Researcher: The target is the PTS lactose/cellobiose transporter subunit IIA.

Target sequence: MELETIIFELISQAGNAKSMMFEALDEIKSGHIEKSRQIMKEASTELNKAHNAQTKLIQSEINGDKVDVSLLLIHAQDHLMSAVQTEDMIQILIEQQSQINELKKGRE

Starting nanobody sequence: QLQLVESGGGLVQAGGSMRLSCAASGSISNDMTGWHRQAPGKQRELVAAILGDWIGYDDSVKGRFTISRDNTKNTVYLQMNSLKVEDTAVYYCARFDEEGDGGVYWGQGTQVTVSS

Structure prediction before any mutation:
């Protein structure tokens, strides 16, 4: 698998995971906590695919295969790290939204 | 909101050709765009992507498929030649929002079925 293909897969998987995370937040805002949790699980799976692709590159360098660093590869790493940070933040927001949803039930 | 509309899918004999189109409602010139596919019971996989002058293909389609972009029409194309039964899948156009949240936005998908 060529480096450019791995890079595009990293960007795609990280971006898809982020899109799922925002979808999960929308679902819990609508009161669908179980669907929100399922989407977050799927998003985490997608993010793990991106991390595994990155790990293959690191293992290749450790084993002595040269991996050329390019602006495109750096761009892919930025997307991956942004998705990792987004996962942490969205999880916090989902927990807070869950508490808000419970408080709203008490005010009905 | 930028919308993506896929067209061109359908039934084709093995060895045949087909061209998919993805029309965007706005400019895509600065975004990574491309095609993914999902066969029944399988995970979605990247087929081809384009960002500026950079083009990438999955190994299984290299030499048979060609991605191109027409920025004046805000359209991305996938020319598929020498089709095989294993190319049967729903094909999704994708846009990666480089300037926004960094997420991916999908079209509705178009079915491609390759018969033996």
């Amino acid at each position: 698998m060529e480096l450019e293909t791995i890079i595009f897969e990293l960007i795609s998987q990280a971006g898809n995971a982020k899109s799922m995370m925002f979808e999960a937040l929308d679902e819990i805002k609508s009161g669908h906590i179980e669907k929100s949790r399922q989407i977050m699980k799927e998003a985490s799976t997608e993010l793990n695919k991106a991390h595994n692709a990155q790990t293959k590159l690191i293992q290749s360098e450790i084993n002595g295969d040269k991996v050329d660093v390019s602006l495109l590869l750096i761009h892919a790493q930025d997307h991956l790290m942004s998705a990792v940070q987004t996962e942490d933040m969205i999880q916090i927001l989902i927990e807070q939204q869950s508490q808000i949803n419970e408080l709203k039930k008490g005010r009905e | 909101q930028l919308q993506l509309v896929e067209s061109g899918g359908g039934l084709v004999q093995a060895g045949g050709s087909m061209r998919l189109s993805c029309a965007a409602s706005g400019s895509i010139s600065n975004d990574m765009t491309g095609w993914h596919r999902q066969a029944p019971g399988k995970q979605r996989e990247l087929v081809a992507a384009i960002l500026g002058d950079w083009i990438g293909y999955d190994d299984s389609v290299k030499g048979r498929f060609t991605i191109s972009r027409d920025n004046t029409k805000n359209t991305v194309y996938l020319q598929m030649n020498s089709l095989k039964v294993e190319d049967t899948a729903v094909y999704y156009c994708a846009r990666f929002d480089e300037e926004g949240d960094g997420g991916v936005y999908w079209g509705q998908g178009t079915q491609v079925t390759v018969s033996s």

Modeller: All structures and binding outcomes here are computed, not measured.

Researcher: The first design combines Met32→Asp, Tyr57→Asn and Val104→Asn, numbered sequentially along the nanobody. On the target, the methionine packs against Phe8 and Ile11, the tyrosine's backbone hydrogen-bonds to Thr5, and the valine meets Gly15, Asn16 and Ser19. Would you predict a stronger or weaker binder?

Modeller: Weaker, with no reliable predicted pose, so the start remains the baseline. Polar groups may suit the packed sites at 32 and 104 poorly, but the three effects cannot be separated.

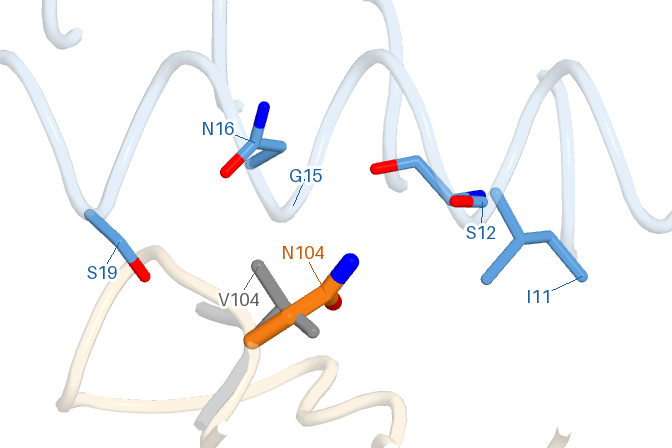
Val104→Asn is overlaid on the earlier pose, with the old side chain gray, the new one orange, and target Ile11, Ser12, Gly15, Asn16 and Ser19 blue. These views use one predicted model apiece and draw its polar contacts as dashes; the text follows the consensus of the predictions, so the two can differ.

Researcher: Take Met32→Thr, Tyr57→Phe and Phe96→His, where the old residues meet the target at Phe8 and Ile11, at Thr5, and at Ser12, respectively. Which is predicted to bind more tightly, this design or the baseline?

Modeller: The baseline. The variant's placement is uncertain. Trading two hydrophobic contacts for more polar ones could be the cause, though no substitution is isolated.

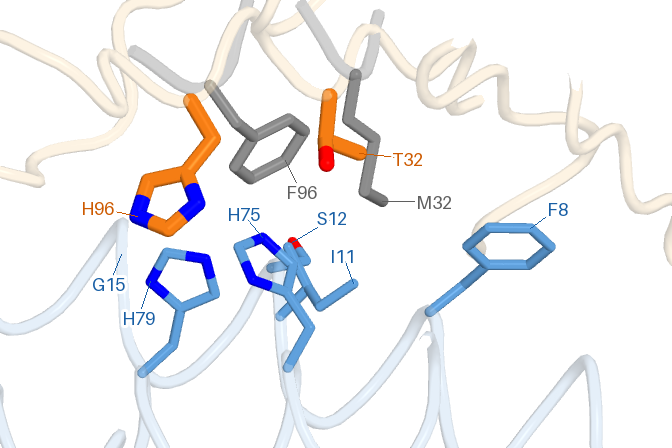
Phe96→His and Met32→Thr appear with target Phe8, Ile11, Ser12 and His79.

Researcher: What's the predicted verdict on Leu51→Glu, Gly56→Tyr and Gly102→Phe? In CDR2, the leucine grazes target Phe8 and Leu72, and the glycine grazes Phe8. In CDR3, Gly102 brushes target Gly15, Lys18 and His79.

Modeller: Unfavorable: weaker predicted binding, and no dependable pose. A charge beside hydrophobic residues could be costly, as could rings where the glycines leave little room.

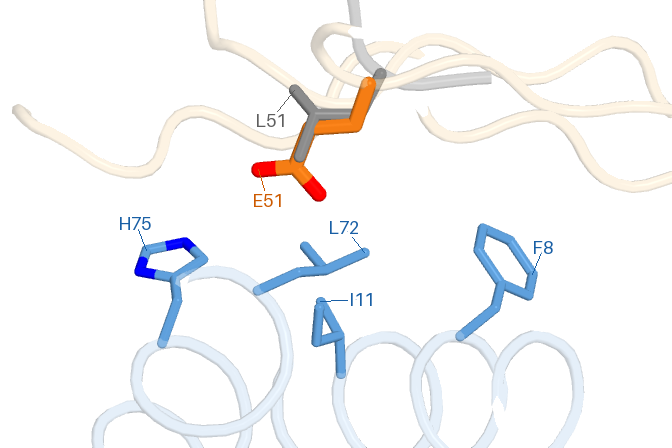
Leu51→Glu is shown among target Phe8, Ile11, Leu72 and His75.

Researcher: Do Met32→Tyr, Trp54→Tyr and Glu98→His make a better or worse binder? The methionine sits on target Phe8 and Ile11, the tryptophan on Glu4 and Leu72, and the glutamate hydrogen-bonds to His75 and His79.

Modeller: A worse one is predicted, and its contacts are unresolved. Crowding at 32 or losing the glutamate's hydrogen bonds is plausible, but the result judges only the combination.

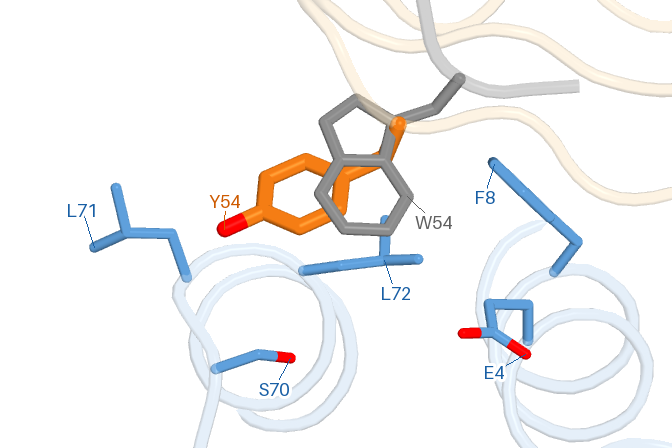
Trp54→Tyr appears beside target Glu4, Phe8 and Leu72.

Researcher: Should I expect Gly103→Phe to boost binding? This CDR3 glycine only skims target Gly15, Lys18 and Ser19.

Modeller: Yes, a boost is predicted, and this becomes the baseline. The new ring rests against target Lys18, Ser19 and Phe22, probably covering helix surface that the glycine leaves open in this loop. Binder Phe96 also gains contact with target His79, and binder Val104 with target Ser12, so some benefit may come through the neighbors.

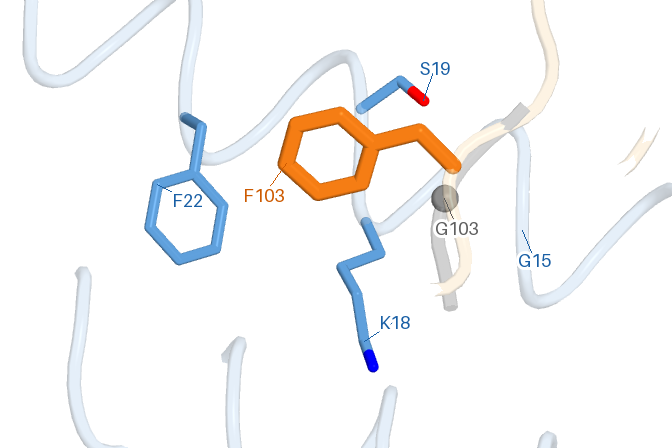
Gly103→Phe is drawn with target Gly15, Lys18, Ser19 and Phe22.

Researcher: Binder Phe96 now lies against target Ile11, Gly15 and His79. With Phe96→Tyr, would you call the binder stronger or weaker?

Modeller: Weaker, by prediction, and without a convincing pose. Tyrosine adds only a hydroxyl, which may lack room or a hydrogen-bond partner here. Burying such a group costs its bonds to water.

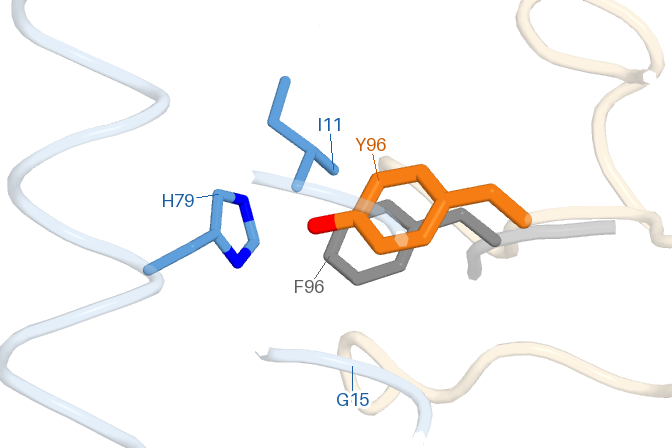
Phe96→Tyr is shown with target Ile11, Gly15 and His79.

Researcher: Ile55→Lys changes a CDR2 residue in slight contact with target Glu4 and Phe8. Which binds more tightly, the variant or the baseline?

Modeller: The baseline is expected to. Lysine might seem a good partner for the target's glutamate, but no trustworthy pose emerges. The isoleucine's faint contacts do not explain the decline.

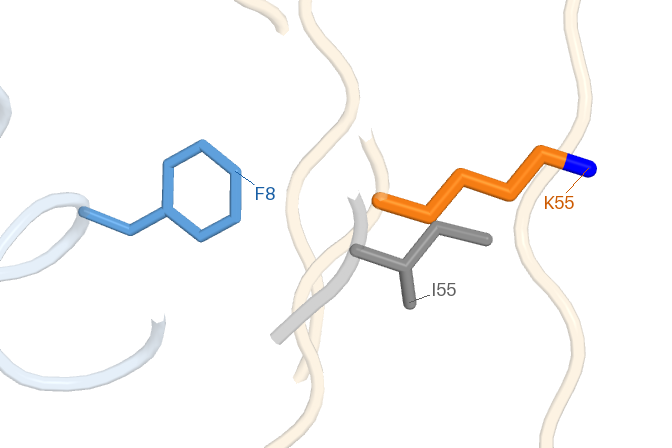
Ile55→Lys appears near target Phe8.

Researcher: What's the verdict on Gly102→Tyr? The glycine makes only glancing contact with target Gly15 and Lys18.

Modeller: Very unfavorable: predicted binding is far weaker, with no clear placement. Glycine permits backbone angles that other residues resist, so CDR3 may need it to turn, or may have no space for a ring. Either fits the earlier combination containing Gly102→Phe.

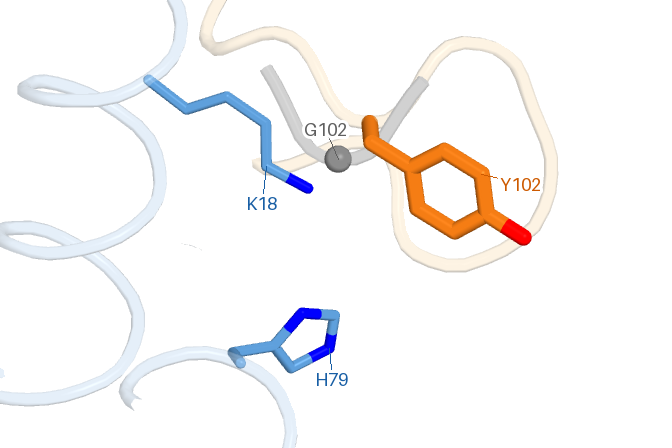
Gly102→Tyr is overlaid on the earlier pose beside target Lys18 and His79.

Researcher: Does Ile55→Arg, again at the fringe of target Glu4 and Phe8, give a better or worse binder?

Modeller: A worse binder in the prediction, again with an uncertain pose. Both positive residues fall short here, suggesting that the branched, hydrophobic isoleucine helps shape CDR2, although the contacts cannot establish that.

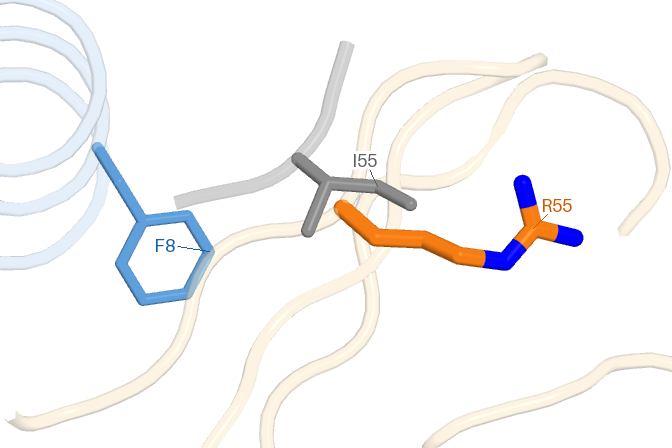
Ile55→Arg is drawn beside target Phe8.

Researcher: Should I expect a boost from Val104→Leu? The valine packs against target Ser12, Gly15 and Asn16, and its backbone hydrogen-bonds to Ser19.

Modeller: Yes, tighter binding is predicted, and leucine joins Phe103 in the baseline. It covers the same three target residues, while its backbone now bonds to that of Gly15 instead of to Ser19. A glycine leaves a shallow spot on a helix, which the longer leucine may fill better.

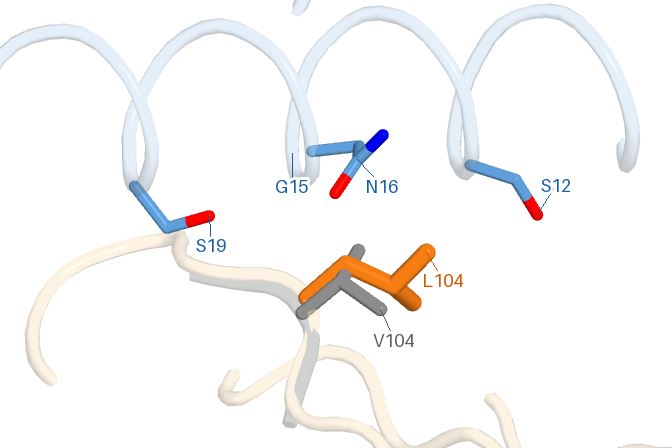
Val104→Leu appears with target Ser12, Gly15, Asn16 and Ser19.

Researcher: If Phe96→His alone replaces the ring against target Ile11, Gly15 and His79, is the result stronger or weaker?

Modeller: Neither; predicted binding is comparable, and the baseline keeps phenylalanine. Histidine retains the packing against target Ile11 and His79, while binder Trp54 picks up target Phe8. A smaller, more polar ring seems tolerable in this setting.

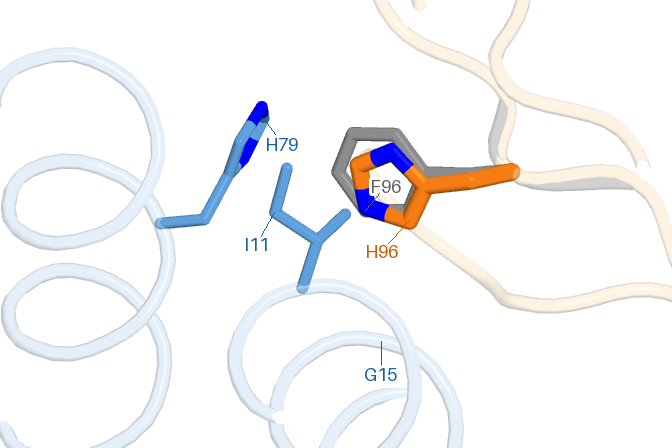
Phe96→His is shown beside target Ile11, Gly15 and His79.

Researcher: Compare Tyr57→Phe with the baseline, where this CDR2 residue hydrogen-bonds to target Thr5. Which binds more tightly?

Modeller: Neither; they are predicted to be equivalent, so tyrosine stays. The bond comes from the binder's backbone and survives the substitution, which probably explains why the hydroxyl is dispensable.

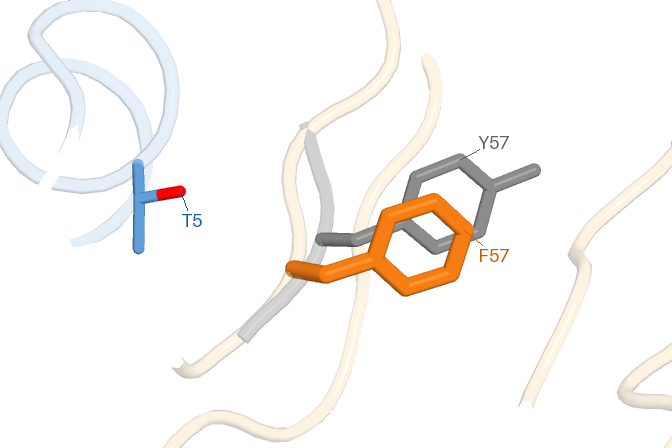
Tyr57→Phe appears with target Thr5.

Researcher: What's the verdict on Met32→Leu, Ala49→Val and Leu104→His? The methionine now contacts target Phe8, Ile11 and Ser12, the alanine Phe8, and the leucine Ser12, Gly15 and Asn16.

Modeller: Strongly unfavorable: computed binding is far weaker, and no pose is credible. Branched side chains may crowd target Phe8, and histidine may fit the helix less well than leucine. Any of the three could dominate.

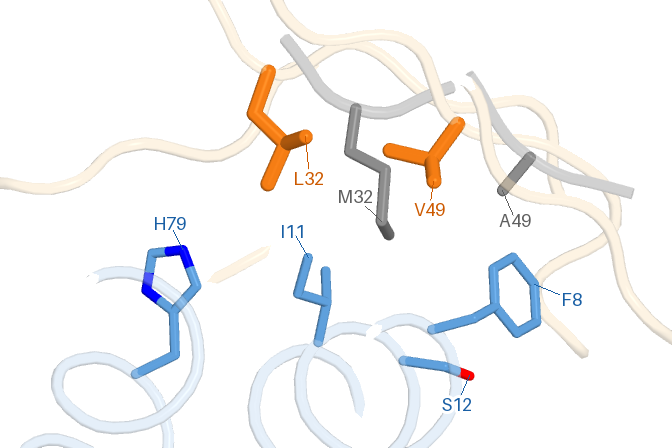
Met32→Leu and Ala49→Val are drawn with target Phe8, Ile11, Ser12 and His79.

Researcher: Does Phe103→Tyr make the binder better or worse? The present ring lies on target Lys18, Ser19 and Phe22.

Modeller: Worse, according to the prediction. Tyrosine touches the same three residues, so the contacts offer no explanation. Its hydroxyl may lose some hydration without gaining a bond in return.

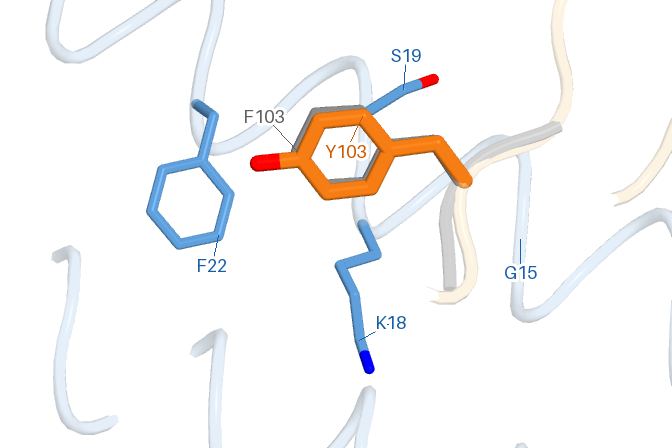
Phe103→Tyr is shown with target Gly15, Lys18, Ser19 and Phe22.

Researcher: Should I expect Phe96→Asn to boost binding? It removes the ring that meets target Ile11, Gly15 and His79.

Modeller: No, a large decline is predicted, with no settled pose. With the rest of this baseline unchanged, a small amide may fail to supply the packing that phenylalanine or histidine provides.

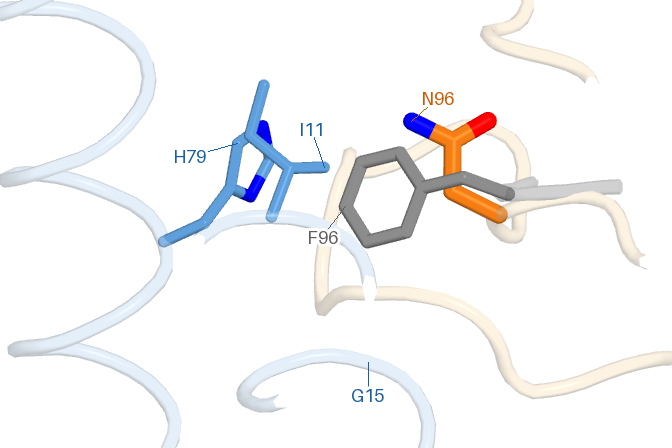
Phe96→Asn is overlaid on the earlier pose with target Ile11, Gly15 and His79.

Researcher: Suppose Trp54→Tyr, Phe96→Gly and Phe103→Leu come together. On the target, the first old ring touches Glu4 and Leu72, the second Ile11, Gly15 and His79, and the third Lys18, Ser19 and Phe22. Stronger or weaker?

Modeller: Neither; modelled binding is comparable, and the baseline stands. Binder Tyr54 packs against target Phe8 and Leu72, and binder Leu103 against target Lys18 and Phe22. The glycine has no lasting contact, but binder Leu104 gains a backbone bond to target Ser19. A ring at 96 is thus dispensable here, perhaps because the other changes compensate.

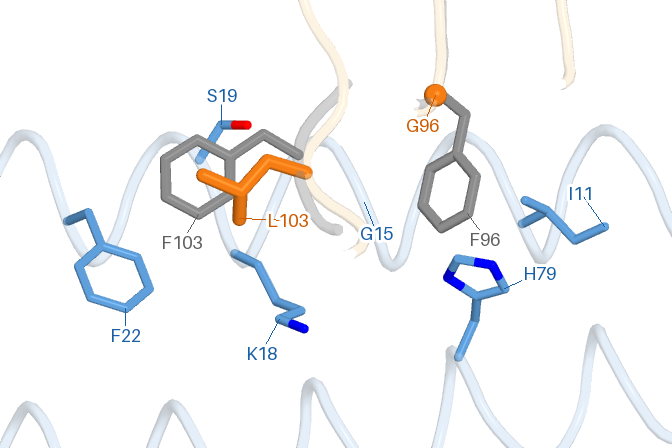
Phe103→Leu and Phe96→Gly appear with target Ile11, Gly15, Lys18, Phe22 and His79.

Researcher: Consider Phe96→Trp, Asp101→Arg and Leu104→Pro. The phenylalanine has those same target partners, the aspartate grazes Lys18, and the leucine covers Ser12, Gly15 and Asn16. Does this design or the baseline bind more tightly?

Modeller: The baseline is predicted to. The new tryptophan bonds to the backbone of target Ser12, and the arginine reaches target Lys18 and Phe22. However, the backbone bond to target Gly15 disappears, and binder Trp106 loses its hydrogen bond and packing with target Asn16. Proline, rigid and lacking a backbone NH, is a plausible cause, though it is not isolated.

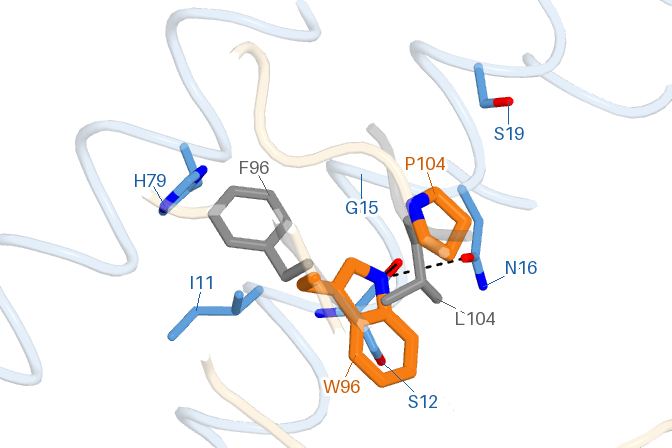
Leu104→Pro and Phe96→Trp are drawn with target Ile11, Ser12, Gly15, Asn16 and His79.

Researcher: What's the verdict on Trp54→Tyr, Phe96→Asn and Phe103→Gly? These replace the rings on target Glu4 and Leu72, on Ile11, Gly15 and His79, and on Lys18, Ser19 and Phe22.

Modeller: Favorable: stronger binding is predicted, and all three enter the baseline. The tyrosine meets target Phe8 and Leu72, the asparagine meets Ile11, and the glycine only skims the helix. Binder Asp101 now packs against target Phe22, and binder Leu104 adds a backbone bond to target Ser19.

Asparagine alone at 96 is predicted to be far worse, and glycine at 103 loses to phenylalanine in the starting design, so these effects appear to depend on each other. Perhaps a less bulky CDR3 settles differently when Tyr54 is present. No single substitution can take the credit.

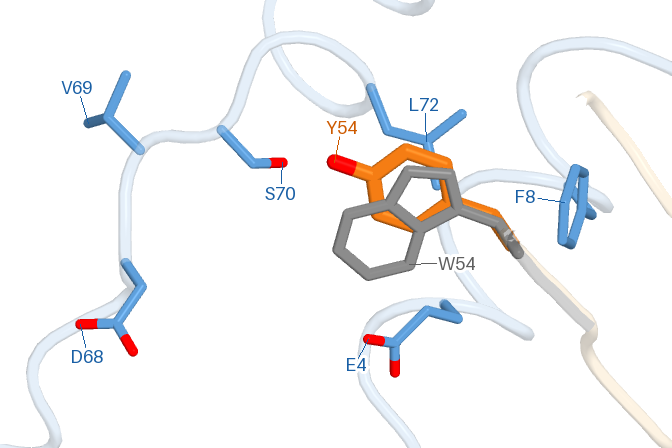
Trp54→Tyr is shown with target Glu4, Phe8, Ser70 and Leu72.

Researcher: Should I expect a boost from Asp97→Ala, Asp101→Gly and Gly103→Leu? The first aspartate has no consistent target contact. The second rests on target Phe22 and bonds through its backbone to Lys18, while the glycine brushes Gly15, Lys18 and Ser19.

Modeller: No, expect a decline, so the baseline holds. The leucine packs against target Lys18 and Phe22, and position 101 keeps its backbone bond but loses its packing. Binder Gln43 also loses its hydrogen bond to target Lys49. The aspartates may help organize the loop, and added packing at 103 apparently cannot offset the losses.

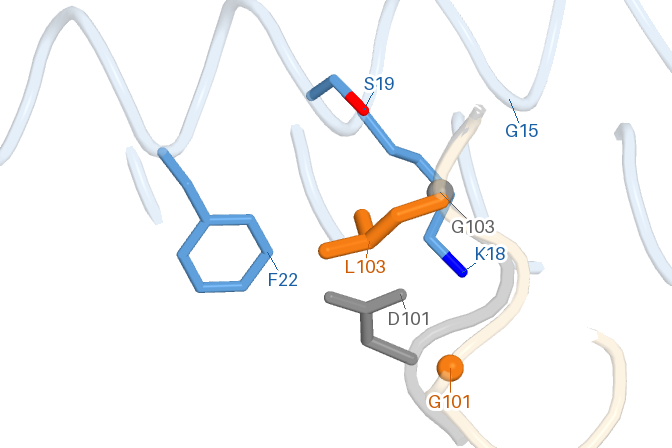
Gly103→Leu and Asp101→Gly appear with target Gly15, Lys18, Ser19 and Phe22.

Researcher: Which design ranks highest overall?

Modeller: The one carrying Trp54→Tyr, Phe96→Asn and Val104→Leu, with position 103 back at glycine. Its predicted binding is far better than the start's, with moderate confidence in the modelled interface.

Its sequence is: QLQLVESGGGLVQAGGSMRLSCAASGSISNDMTGWHRQAPGKQRELVAAILGDYIGYDDSVKGRFTISRDNTKNTVYLQMNSLKVEDTAVYYCARNDEEGDGGLYWGQGTQVTVSS

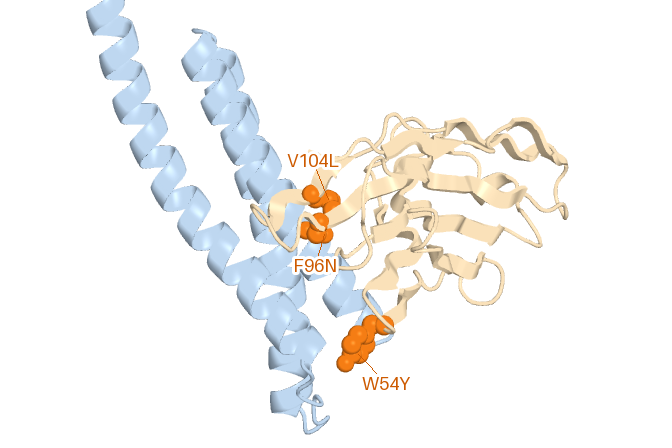
The whole complex shows the target in pale blue and the binder in pale orange, with side chains that differ from the start as orange spheres.

Researcher: What does this target want from a binder?

Modeller: The predictions favor hydrophobic cover around target Phe8, supplied by binder Met32, Leu46, Ala49, Leu51 and Tyr54. Further along the helix, they favor leucine at binder position 104, lying over target Ser12, Gly15 and Asn16 with its backbone free to hydrogen-bond. Polar contacts surround this packing: from binder to target, Glu98 pairs with His75 and His79, Trp106 with Asn16, Lys62 with Glu2, and Gln43 with Lys49, though none is tested alone.

Binder positions 54, 96 and 103 are best chosen together. With Trp54, the predictions favor phenylalanine or histidine at 96 and phenylalanine at 103, but Tyr54 with the smaller Asn96 and Gly103 ranks higher. Position 57 bonds through its backbone and accepts tyrosine or phenylalanine.

In the settings examined, the predictions disfavor positive charge at 55, a ring at 102, and tyrosine in place of phenylalanine at 96 or 103. Replacing Met32, or putting a polar residue or proline at 104, also looks risky, although that evidence comes only from combined substitutions.